# Antibody Fv variants against the GCN2 RWD domain

The target is the RWD domain of the eIF-2-alpha kinase GCN2 from Arabidopsis thaliana.

Target sequence: EEITALSAIFQEDCKVVSDSRSPPQIAIKLRPYSKDMGYEDTDISAMLIVRCLPGYPYKCPKLQITPEQGLTTADAEKLLSLLEDQANSNAREGRVMIFNLVEAAQEFLSEI

Starting Fv: VH: QVQLVQSGAEVKKPGASVKVSCKASGYSVMYYVMEWVRQAPRQGLEWMGEINHNFDELRLNQKFKDRVTMTRDTSTSTVYMELSSLRSEDTAVYYCARVTPFTSMDYWGQGTLVTVSS VL: DIVMTQTPLSLSVTPGQPASISCRSSQSLLNKYGYILLYWYLHKPGQPPQLLIYEVSKRLSGVPDRFSGSGSGTDFTLKISRVEAEDVGVYYCMQRLGGPRTFGGGTKVEIK

In silico complex, binder last:
Amino acid sequence: EEITALSAIFQEDCKVVSDSRSPPQIAIKLRPYSKDMGYEDTDISAMLIVRCLPGYPYKCPKLQITPEQGLTTADAEKLLSLLEDQANSNAREGRVMIFNLVEAAQEFLSEI
Amino acid sequence: QVQLVQSGAEVKKPGASVKVSCKASGYSVMYYVMEWVRQAPRQGLEWMGEINHNFDELRLNQKFKDRVTMTRDTSTSTVYMELSSLRSEDTAVYYCARVTPFTSMDYWGQGTLVTVSS
Amino acid sequence: DIVMTQTPLSLSVTPGQPASISCRSSQSLLNKYGYILLYWYLHKPGQPPQLLIYEVSKRLSGVPDRFSGSGSGTDFTLKISRVEAEDVGVYYCMQRLGGPRTFGGGTKVEIK
Repeated sequence: EEITALSAIFQEDCKVVSDSRSPPQIAIKLRPYSKDMGYEDTDISAMLIVRCLPGYPYKCPKLQITPEQGLTTADAEKLLSLLEDQANSNAREGRVMIFNLVEAAQEFLSEI
Repeated sequence: QVQLVQSGAEVKKPGASVKVSCKASGYSVMYYVMEWVRQAPRQGLEWMGEINHNFDELRLNQKFKDRVTMTRDTSTSTVYMELSSLRSEDTAVYYCARVTPFTSMDYWGQGTLVTVSS
Repeated sequence: DIVMTQTPLSLSVTPGQPASISCRSSQSLLNKYGYILLYWYLHKPGQPPQLLIYEVSKRLSGVPDRFSGSGSGTDFTLKISRVEAEDVGVYYCMQRLGGPRTFGGGTKVEIK
């Protein structure tokens, strides 16, 4: 299942937050990464929070970008908007999407 | 660097209310959950609740649910906890703490002593 | 509410000797995603509480390796391999599985 795969891939950078009042959410630490350059040794970091609603993946999850280091509020808003567009596209086709969102976020961080 | 600075000590009469502030610097309160914990004299730690502004959610310890509310002001990066209908057993040091999904309460305020006496 | 029971209530330890603190929860702290939501805090005089150990055995960055946590299910232990003067304070276990988070009653550690 997607959550198990995310935990295996990201290990300590991935946490599933369980709350009896709300749907589960997944927190993923983000670092700059690109296929061309791999992980970059920079001080840029952020966190992606994904809350999967009933009907996921056909229903868009709620997303948040938490800037930690090296990311301005303006860039965090741009990144969130980009990820929301991608989430809508994946939801229209019912595709599990969290890996794709993380990849896009890490690529975004590598370009700034 | 992350720092939480709380408002000063308060002396209140039974039946009154107290509102404790917690001002965050080094990060924005809009991105992190804030929890409140208190400690009465010679007692252990007691969790009061949290405000999760990511999703506009409050989670309150049922012991306090009718007497406690929490609010935020993102323009001043400040979170507030208000406890009403005070009793002498509410005398305690009240702490705010920032919460991360990975490690729980990682940064704490210095504490605010609230004394409730006749 | 999940009740957390700590023993002993206090320890008086010769410097350099080991200390062991037990914490028992009224129910398993294992959530459905495989996380065991048990945490250890130290409350030194004149300071706010500080996190030492998260998720049973994971040391927070900067915490000396003489601190170790272990346990599963309902029984958990914090060990200090060689107690130093700076370790004086009250130790609390805490759980985050239940609706209200709850702490143990505390174990006071002091040097004799």

The site is mostly a face of the target's strands, where nonpolar Val17, Ala27 and Met47 lie alongside Lys15, Lys29, Arg51 and the stretch from Gln64 to Glu68. Adjoining loops carry the acidic Glu12, Asp13 and Asp19.

All structures and outcomes here are inferred by computation, and none is measured. Each variant is built on the best design so far, called the template. Numbering is sequential along each chain. Binder residues are marked heavy or light, and unmarked residues belong to the target.

## 1. Light CDR3

The binder with light p.Leu97Arg is predicted to be comparable to the template. The leucine has no stable partner, and the arginine only grazes target Ser18. Elsewhere, light Tyr39 gains a hydrogen bond to Lys15, while heavy Arg59 loses its salt bridge to Asp19. The position seems too peripheral to matter much, and the edit is dropped.

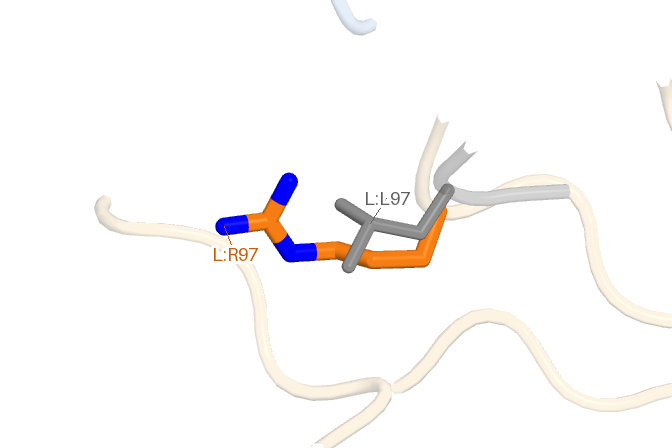
Light p.Leu97Arg, with the old side chain gray and the new one orange; target residues, blue in close-ups, are too distant to appear here. Throughout, dashed lines are the polar contacts of just the one model drawn; the text counts only contacts that most of the models share.

## 2. Heavy CDR2 and CDR3

For heavy p.Asn52Glu + heavy p.Pro101Phe, we'd expect binding to be far weaker than the template's. In the template, heavy Asn52 brushes Arg51, while heavy Pro101 rests against Val17, Ala27 and Met47 and hydrogen-bonds to Lys15 through its backbone. The variant cannot be placed reliably, so its contacts are unknown. Replacing a compact, rigid proline with a bulky ring may disrupt the loop's fit, but the edits cannot be judged separately. Neither is kept.

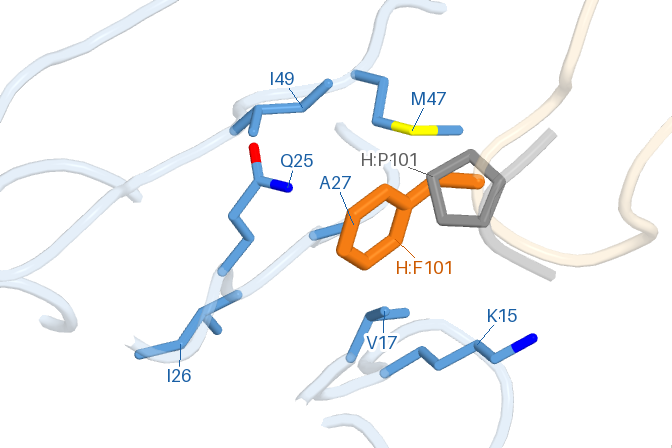
Heavy p.Pro101Phe with target residues including Lys15, Val17, Ala27 and Met47.

## 3. Heavy CDR2 and CDR3, light CDR1

What heavy p.Asn54Arg + heavy p.Phe102Tyr + light p.Tyr35Gln + light p.Tyr39Lys does to predicted binding is reduce it sharply. Beforehand, heavy Asn54 hydrogen-bonds to Gln64, and heavy Phe102 covers Asp13 to Lys15, Ala27, Lys29 and Met47. Light Tyr35 lies against Lys15 and Val16, with light Tyr39 just reaching Lys15.

No dependable bound structure emerges. A hydroxyl on the closely packed ring or a new positive charge near Lys15 could be costly, though neither is tested alone. The template stands.

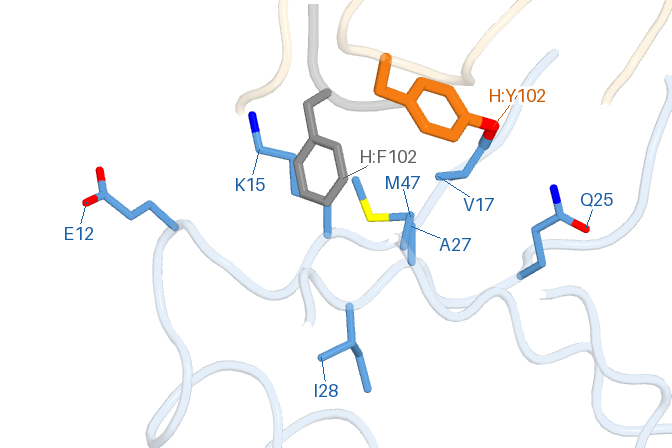
Heavy p.Phe102Tyr with target residues including Lys15, Ala27, Ile28 and Met47.

## 4. Heavy CDR2, light CDR1 and CDR3

Let's talk about heavy p.Asn52Asp + light p.Tyr35Arg + light p.Leu37Glu + light p.Leu97Arg. It greatly helps modelled binding. Light Arg35 trades the tyrosine's contacts with Lys15 and Val16 for a salt bridge to Glu12 and a hydrogen bond to the Cys14 backbone. Light Glu37 pairs with Lys15, where leucine had no lasting contact. Heavy Asp52 still only skims Arg51, and light Arg97 has no regular partner.

Charge pairing by light CDR1 plausibly outweighs the like charges now near Lys15 and Glu12, although no single edit can be credited. All four enter the template.

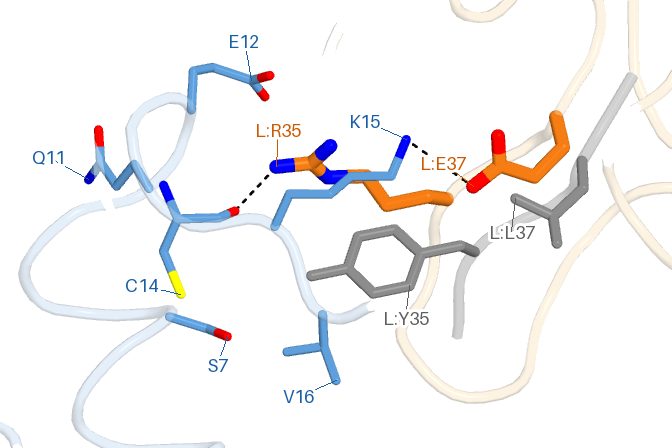
Light p.Tyr35Arg + light p.Leu37Glu with target residues including Glu12, Cys14 and Lys15.

## 5. Heavy CDR2 and CDR3

Predicted binding under heavy p.Glu57Asp + heavy p.Thr100Asn is improved. The shorter heavy Asp57 keeps the salt bridge to Arg51, and heavy position 100 has no consistent target contact before or after. Other residues do gain: heavy Tyr32 meets Met47, heavy Phe102 reaches Ile28, and light Arg35 hydrogen-bonds to the Gln11 backbone. The benefit may therefore be indirect, through better seating of the loops. Both edits carry forward.

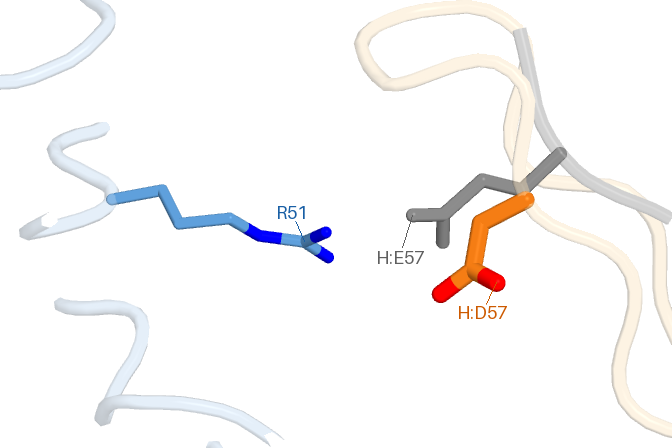
Heavy p.Glu57Asp with target Arg51.

## 6. Heavy CDR2 and CDR3, light CDR1 and CDR2

The computed outcome of heavy p.Phe55Tyr + heavy p.Phe102Trp + light p.Arg35Trp + light p.Glu55Asp is weaker binding. Heavy Tyr55 retains Arg51 and Lys62 but leaves Ile49. Heavy Trp102 hydrogen-bonds to the Glu12 backbone but gives up Asp13 and Cys14. Light Trp35 leans on Lys15 without the arginine's bonds to the target backbone, and light Asp55 still pairs with Lys15.

Salt bridges from heavy Asp57 to Arg51 and light Lys58 to Glu12 also disappear. The added aromatic bulk apparently fails to repay these polar losses. No edit is retained.

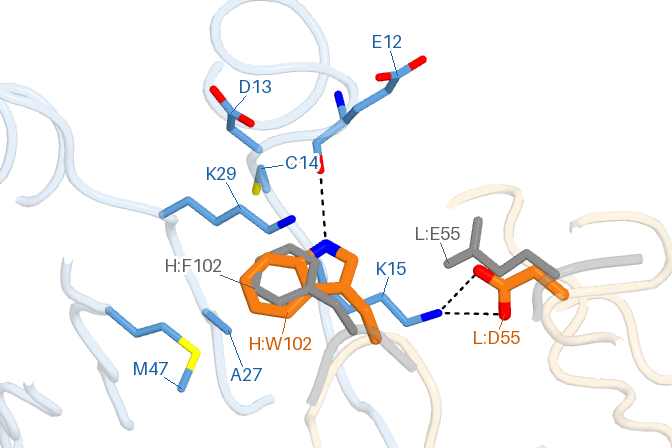
Heavy p.Phe102Trp + light p.Glu55Asp with target residues including Glu12, Lys15, Lys29 and Met47.

## 7. Heavy CDR1

The binder with heavy p.Met30Tyr is modelled as comparable to the template. Methionine and tyrosine both make only glancing contact with Gln64, so the ring probably has little to engage. Heavy Tyr31 picks up Ile65, while heavy Asp52 loses the salt bridge to Arg51 that it makes in this template. The edit is set aside.

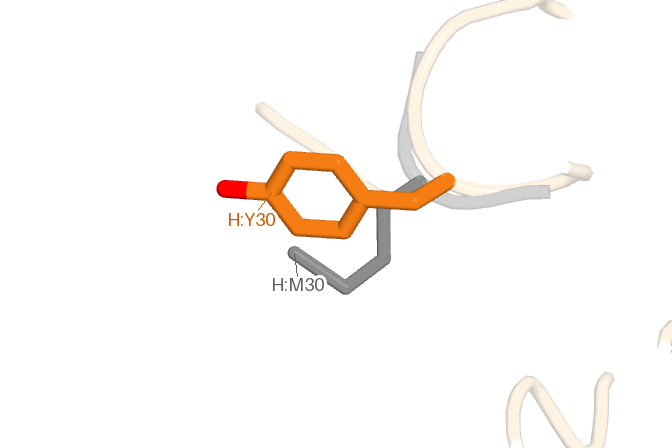
Heavy p.Met30Tyr, with no target residue near enough to draw.

## 8. Light CDR1

For light p.Asn31Asp, we'd expect binding to be slightly stronger than the template's. The asparagine has no settled contact, whereas the aspartate just touches Val16, and light Arg96 now rests on Val17. The new carboxylate forms no salt bridge with the target, so the small gain may reflect a subtle loop adjustment. The edit joins the template.

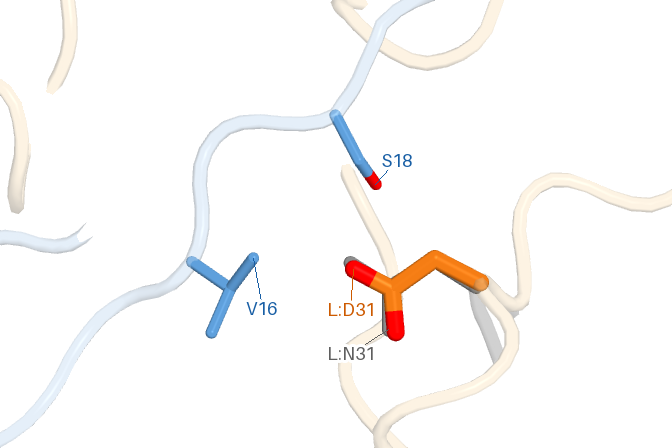
Light p.Asn31Asp with target Val16 and Ser18.

## 9. Light CDR1

What light p.Glu37Gln does to predicted binding is reduce it. Glutamine is about the size of glutamate but uncharged, and the salt bridge to Lys15 fades to a marginal contact. Light Arg96 also leaves Val17. New heavy CDR2 contacts with Gln25 do not appear to compensate. This single edit suggests that the negative charge itself matters, and light Glu37 stays.

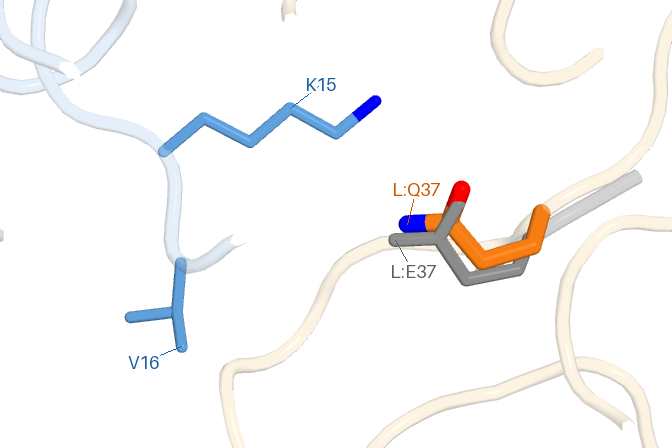
Light p.Glu37Gln with target Lys15 and Val16.

## 10. Heavy CDR2, light CDR3

Consider heavy p.Asn54Ile + light p.Gly98Gln. It leaves modelled binding essentially unchanged. Heavy Asn54 has no persistent partner in this template, while isoleucine lies against Ile49 and Gln64. Light Gln98 brushes Ser20 as well as Asp19, which the glycine already grazed. Heavy Tyr31, however, loses its backbone hydrogen bond to Gln64, perhaps cancelling the added packing. Neither edit is adopted.

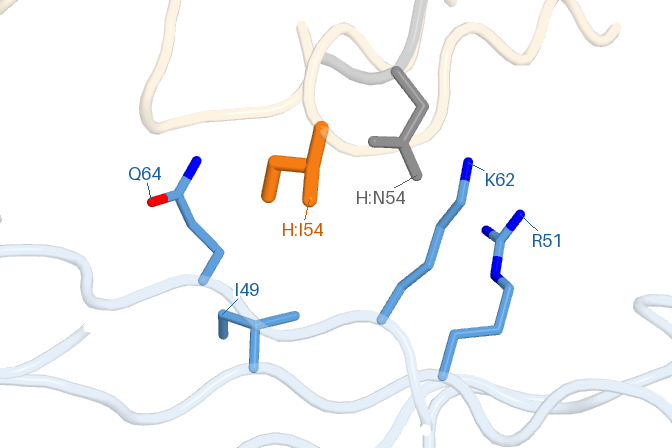
Heavy p.Asn54Ile with target Ile49, Arg51, Lys62 and Gln64.

## 11. Heavy CDR1 and CDR3

Predicted binding under heavy p.Tyr31Phe + heavy p.Phe102Met is severely impaired. Heavy Phe31 keeps Thr66 and Pro67 and adds Thr73, while its backbone hydrogen bond moves from Gln64 to Thr66. Heavy Met102 lacks the ring's contacts with Cys14 and Lys15. Heavy Tyr32 also separates from Met47, heavy Pro101 from Ala27, and heavy Arg59 from Asp19, suggesting a wider shift of the heavy chain. Both edits are dropped.

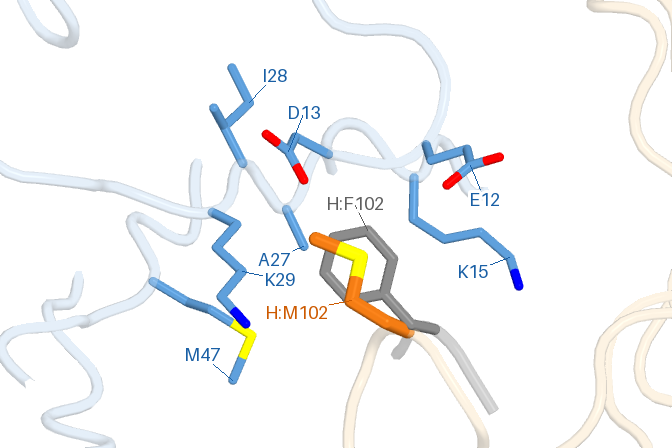
Heavy p.Phe102Met with target residues including Asp13, Ala27, Ile28 and Met47.

## 12. Light CDR3

The expected outcome of light p.Arg101Ser is a loss of binding strength. The arginine only just reaches Asp19, and serine holds no contact. Salt bridges from heavy Arg59 to Asp19 and heavy Asp52 to Arg51 are lost, and heavy Asp57 ends up near the like-charged Asp19. The arginine may help balance this cluster of acids despite its slight direct contact. It stays in the template.

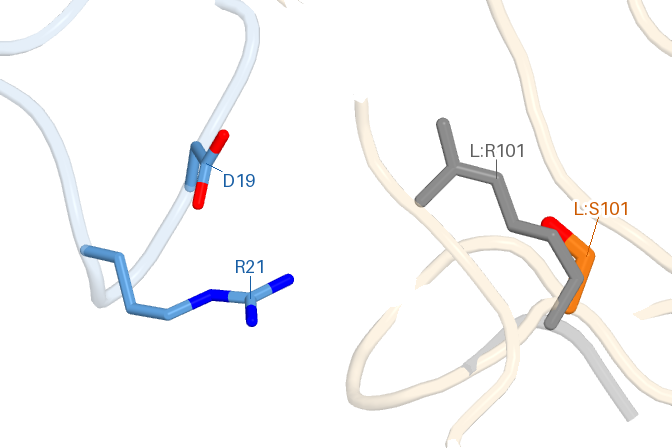
Light p.Arg101Ser with target Asp19 and Arg21.

## 13. Heavy CDR3

The binder with heavy p.Phe102Met alone is predicted to be weaker than the template. Methionine reaches most of the ring's partners but misses Lys29, and heavy Tyr32 again leaves Met47. A flexible chain probably fills this patch less well than a flat phenyl ring. The loss is smaller than in variant 11, implying that heavy p.Tyr31Phe adds a cost in that pairing. The template is unchanged.

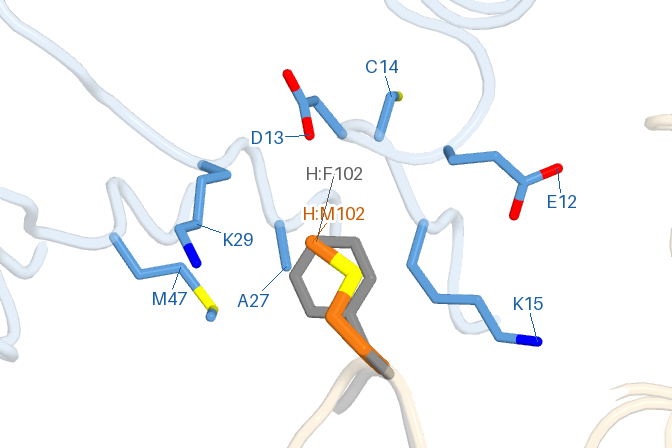
Heavy p.Phe102Met with target residues including Cys14, Lys15, Lys29 and Met47.

## 14. Heavy CDR2, light CDR3

For heavy p.Asn54Glu + light p.Arg97His, we'd expect binding to be weaker than the template's. Heavy Glu54 settles against Gln64, where asparagine had no firm contact, and light position 97 exchanges a faint touch on Ser18 for one on Asp19. Heavy Asp57 gains a salt bridge to Arg21, while light Arg96 loses Val17. These contacts do not clearly explain the decline. Neither edit is kept.

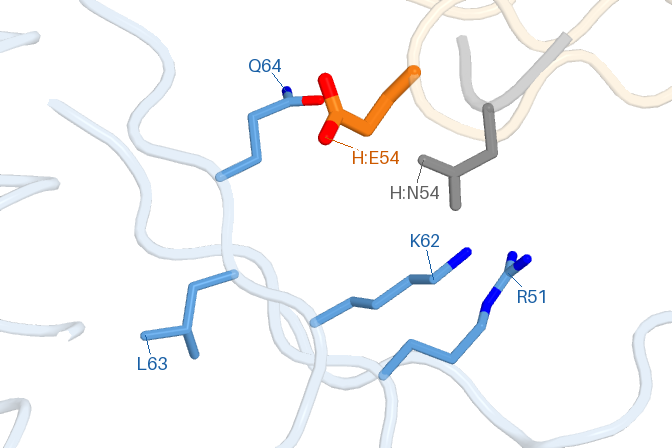
Heavy p.Asn54Glu with target Arg51, Lys62, Leu63 and Gln64.

## 15. Heavy CDR1 and CDR2, light CDR1

What heavy p.Met30Leu + heavy p.Tyr31Ala + heavy p.Glu50Asp + light p.Tyr33Phe does to computed binding is essentially nothing. Heavy Leu30 grazes Gln64 as methionine did. Heavy Ala31 gives up Pro67, but its backbone now hydrogen-bonds to Thr66 as well as Gln64. Heavy Asp50 forms a salt bridge to Arg21 that glutamate lacked, and light Phe33 preserves the packing with Ile3 and Val16. The heavy Tyr31 ring may be dispensable, or the other edits may offset its loss. The template stands.

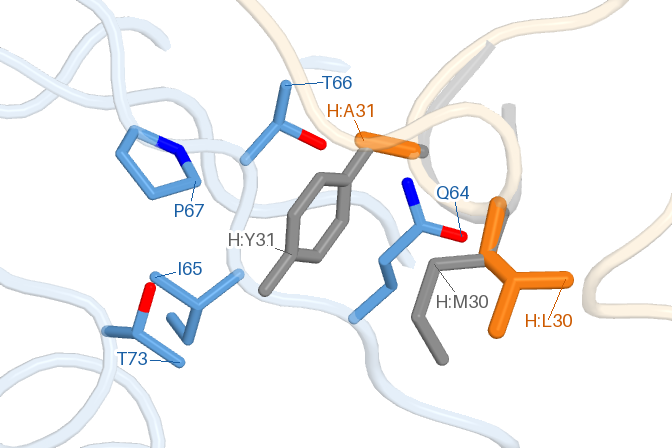
Heavy p.Tyr31Ala + heavy p.Met30Leu with target Gln64, Ile65, Thr66, Pro67 and Thr73.

## The best design and what the target favors

Variant 8 is the best overall and is predicted to bind far better than the start. It carries heavy p.Asn52Asp + p.Glu57Asp + p.Thr100Asn and light p.Asn31Asp + p.Tyr35Arg + p.Leu37Glu + p.Leu97Arg.

Final Fv: VH: QVQLVQSGAEVKKPGASVKVSCKASGYSVMYYVMEWVRQAPRQGLEWMGEIDHNFDDLRLNQKFKDRVTMTRDTSTSTVYMELSSLRSEDTAVYYCARVNPFTSMDYWGQGTLVTVSS VL: DIVMTQTPLSLSVTPGQPASISCRSSQSLLDKYGRIELYWYLHKPGQPPQLLIYEVSKRLSGVPDRFSGSGSGTDFTLKISRVEAEDVGVYYCMQRRGGPRTFGGGTKVEIK

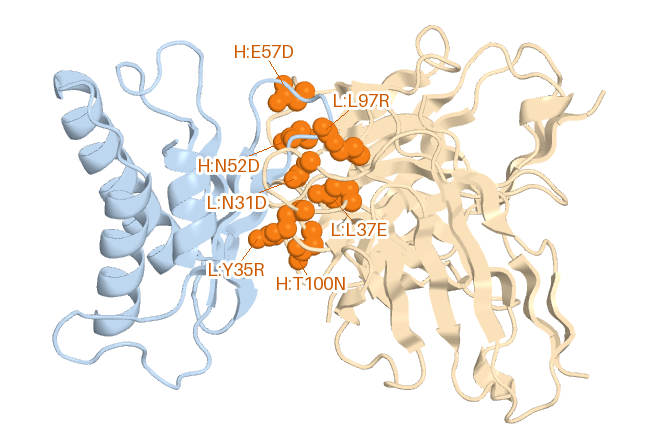
The final complex, with the target pale blue, the binder pale orange and side chains that differ from the start as orange spheres.

The predictions favor a nonpolar heavy CDR3 over target Ala27 and Met47, with compact heavy Pro101 beside the phenyl ring of heavy Phe102. Heavy Tyr31 and heavy Tyr32 extend the interface to Thr66, and a ring at light position 33 covers Ile3 and Val16.

Around that core, they favor matched charges. Light Glu37 and light Glu55 pair with Lys15, light Lys58 with Glu12, heavy Asp52 with Arg51, and heavy Arg59 with Asp19, apparently supported by light Arg101. Light Arg35 supplies hydrogen bonds to the backbone of Gln11 and Cys14. Heavy position 30 appears tolerant of change.

The clearest things to avoid, each tested alone, are neutralizing light Glu37, shortening light Arg101 to serine and replacing heavy Phe102 with methionine. The predictions also disfavor larger side chains at heavy positions 101 and 102, though that evidence comes only from combined edits.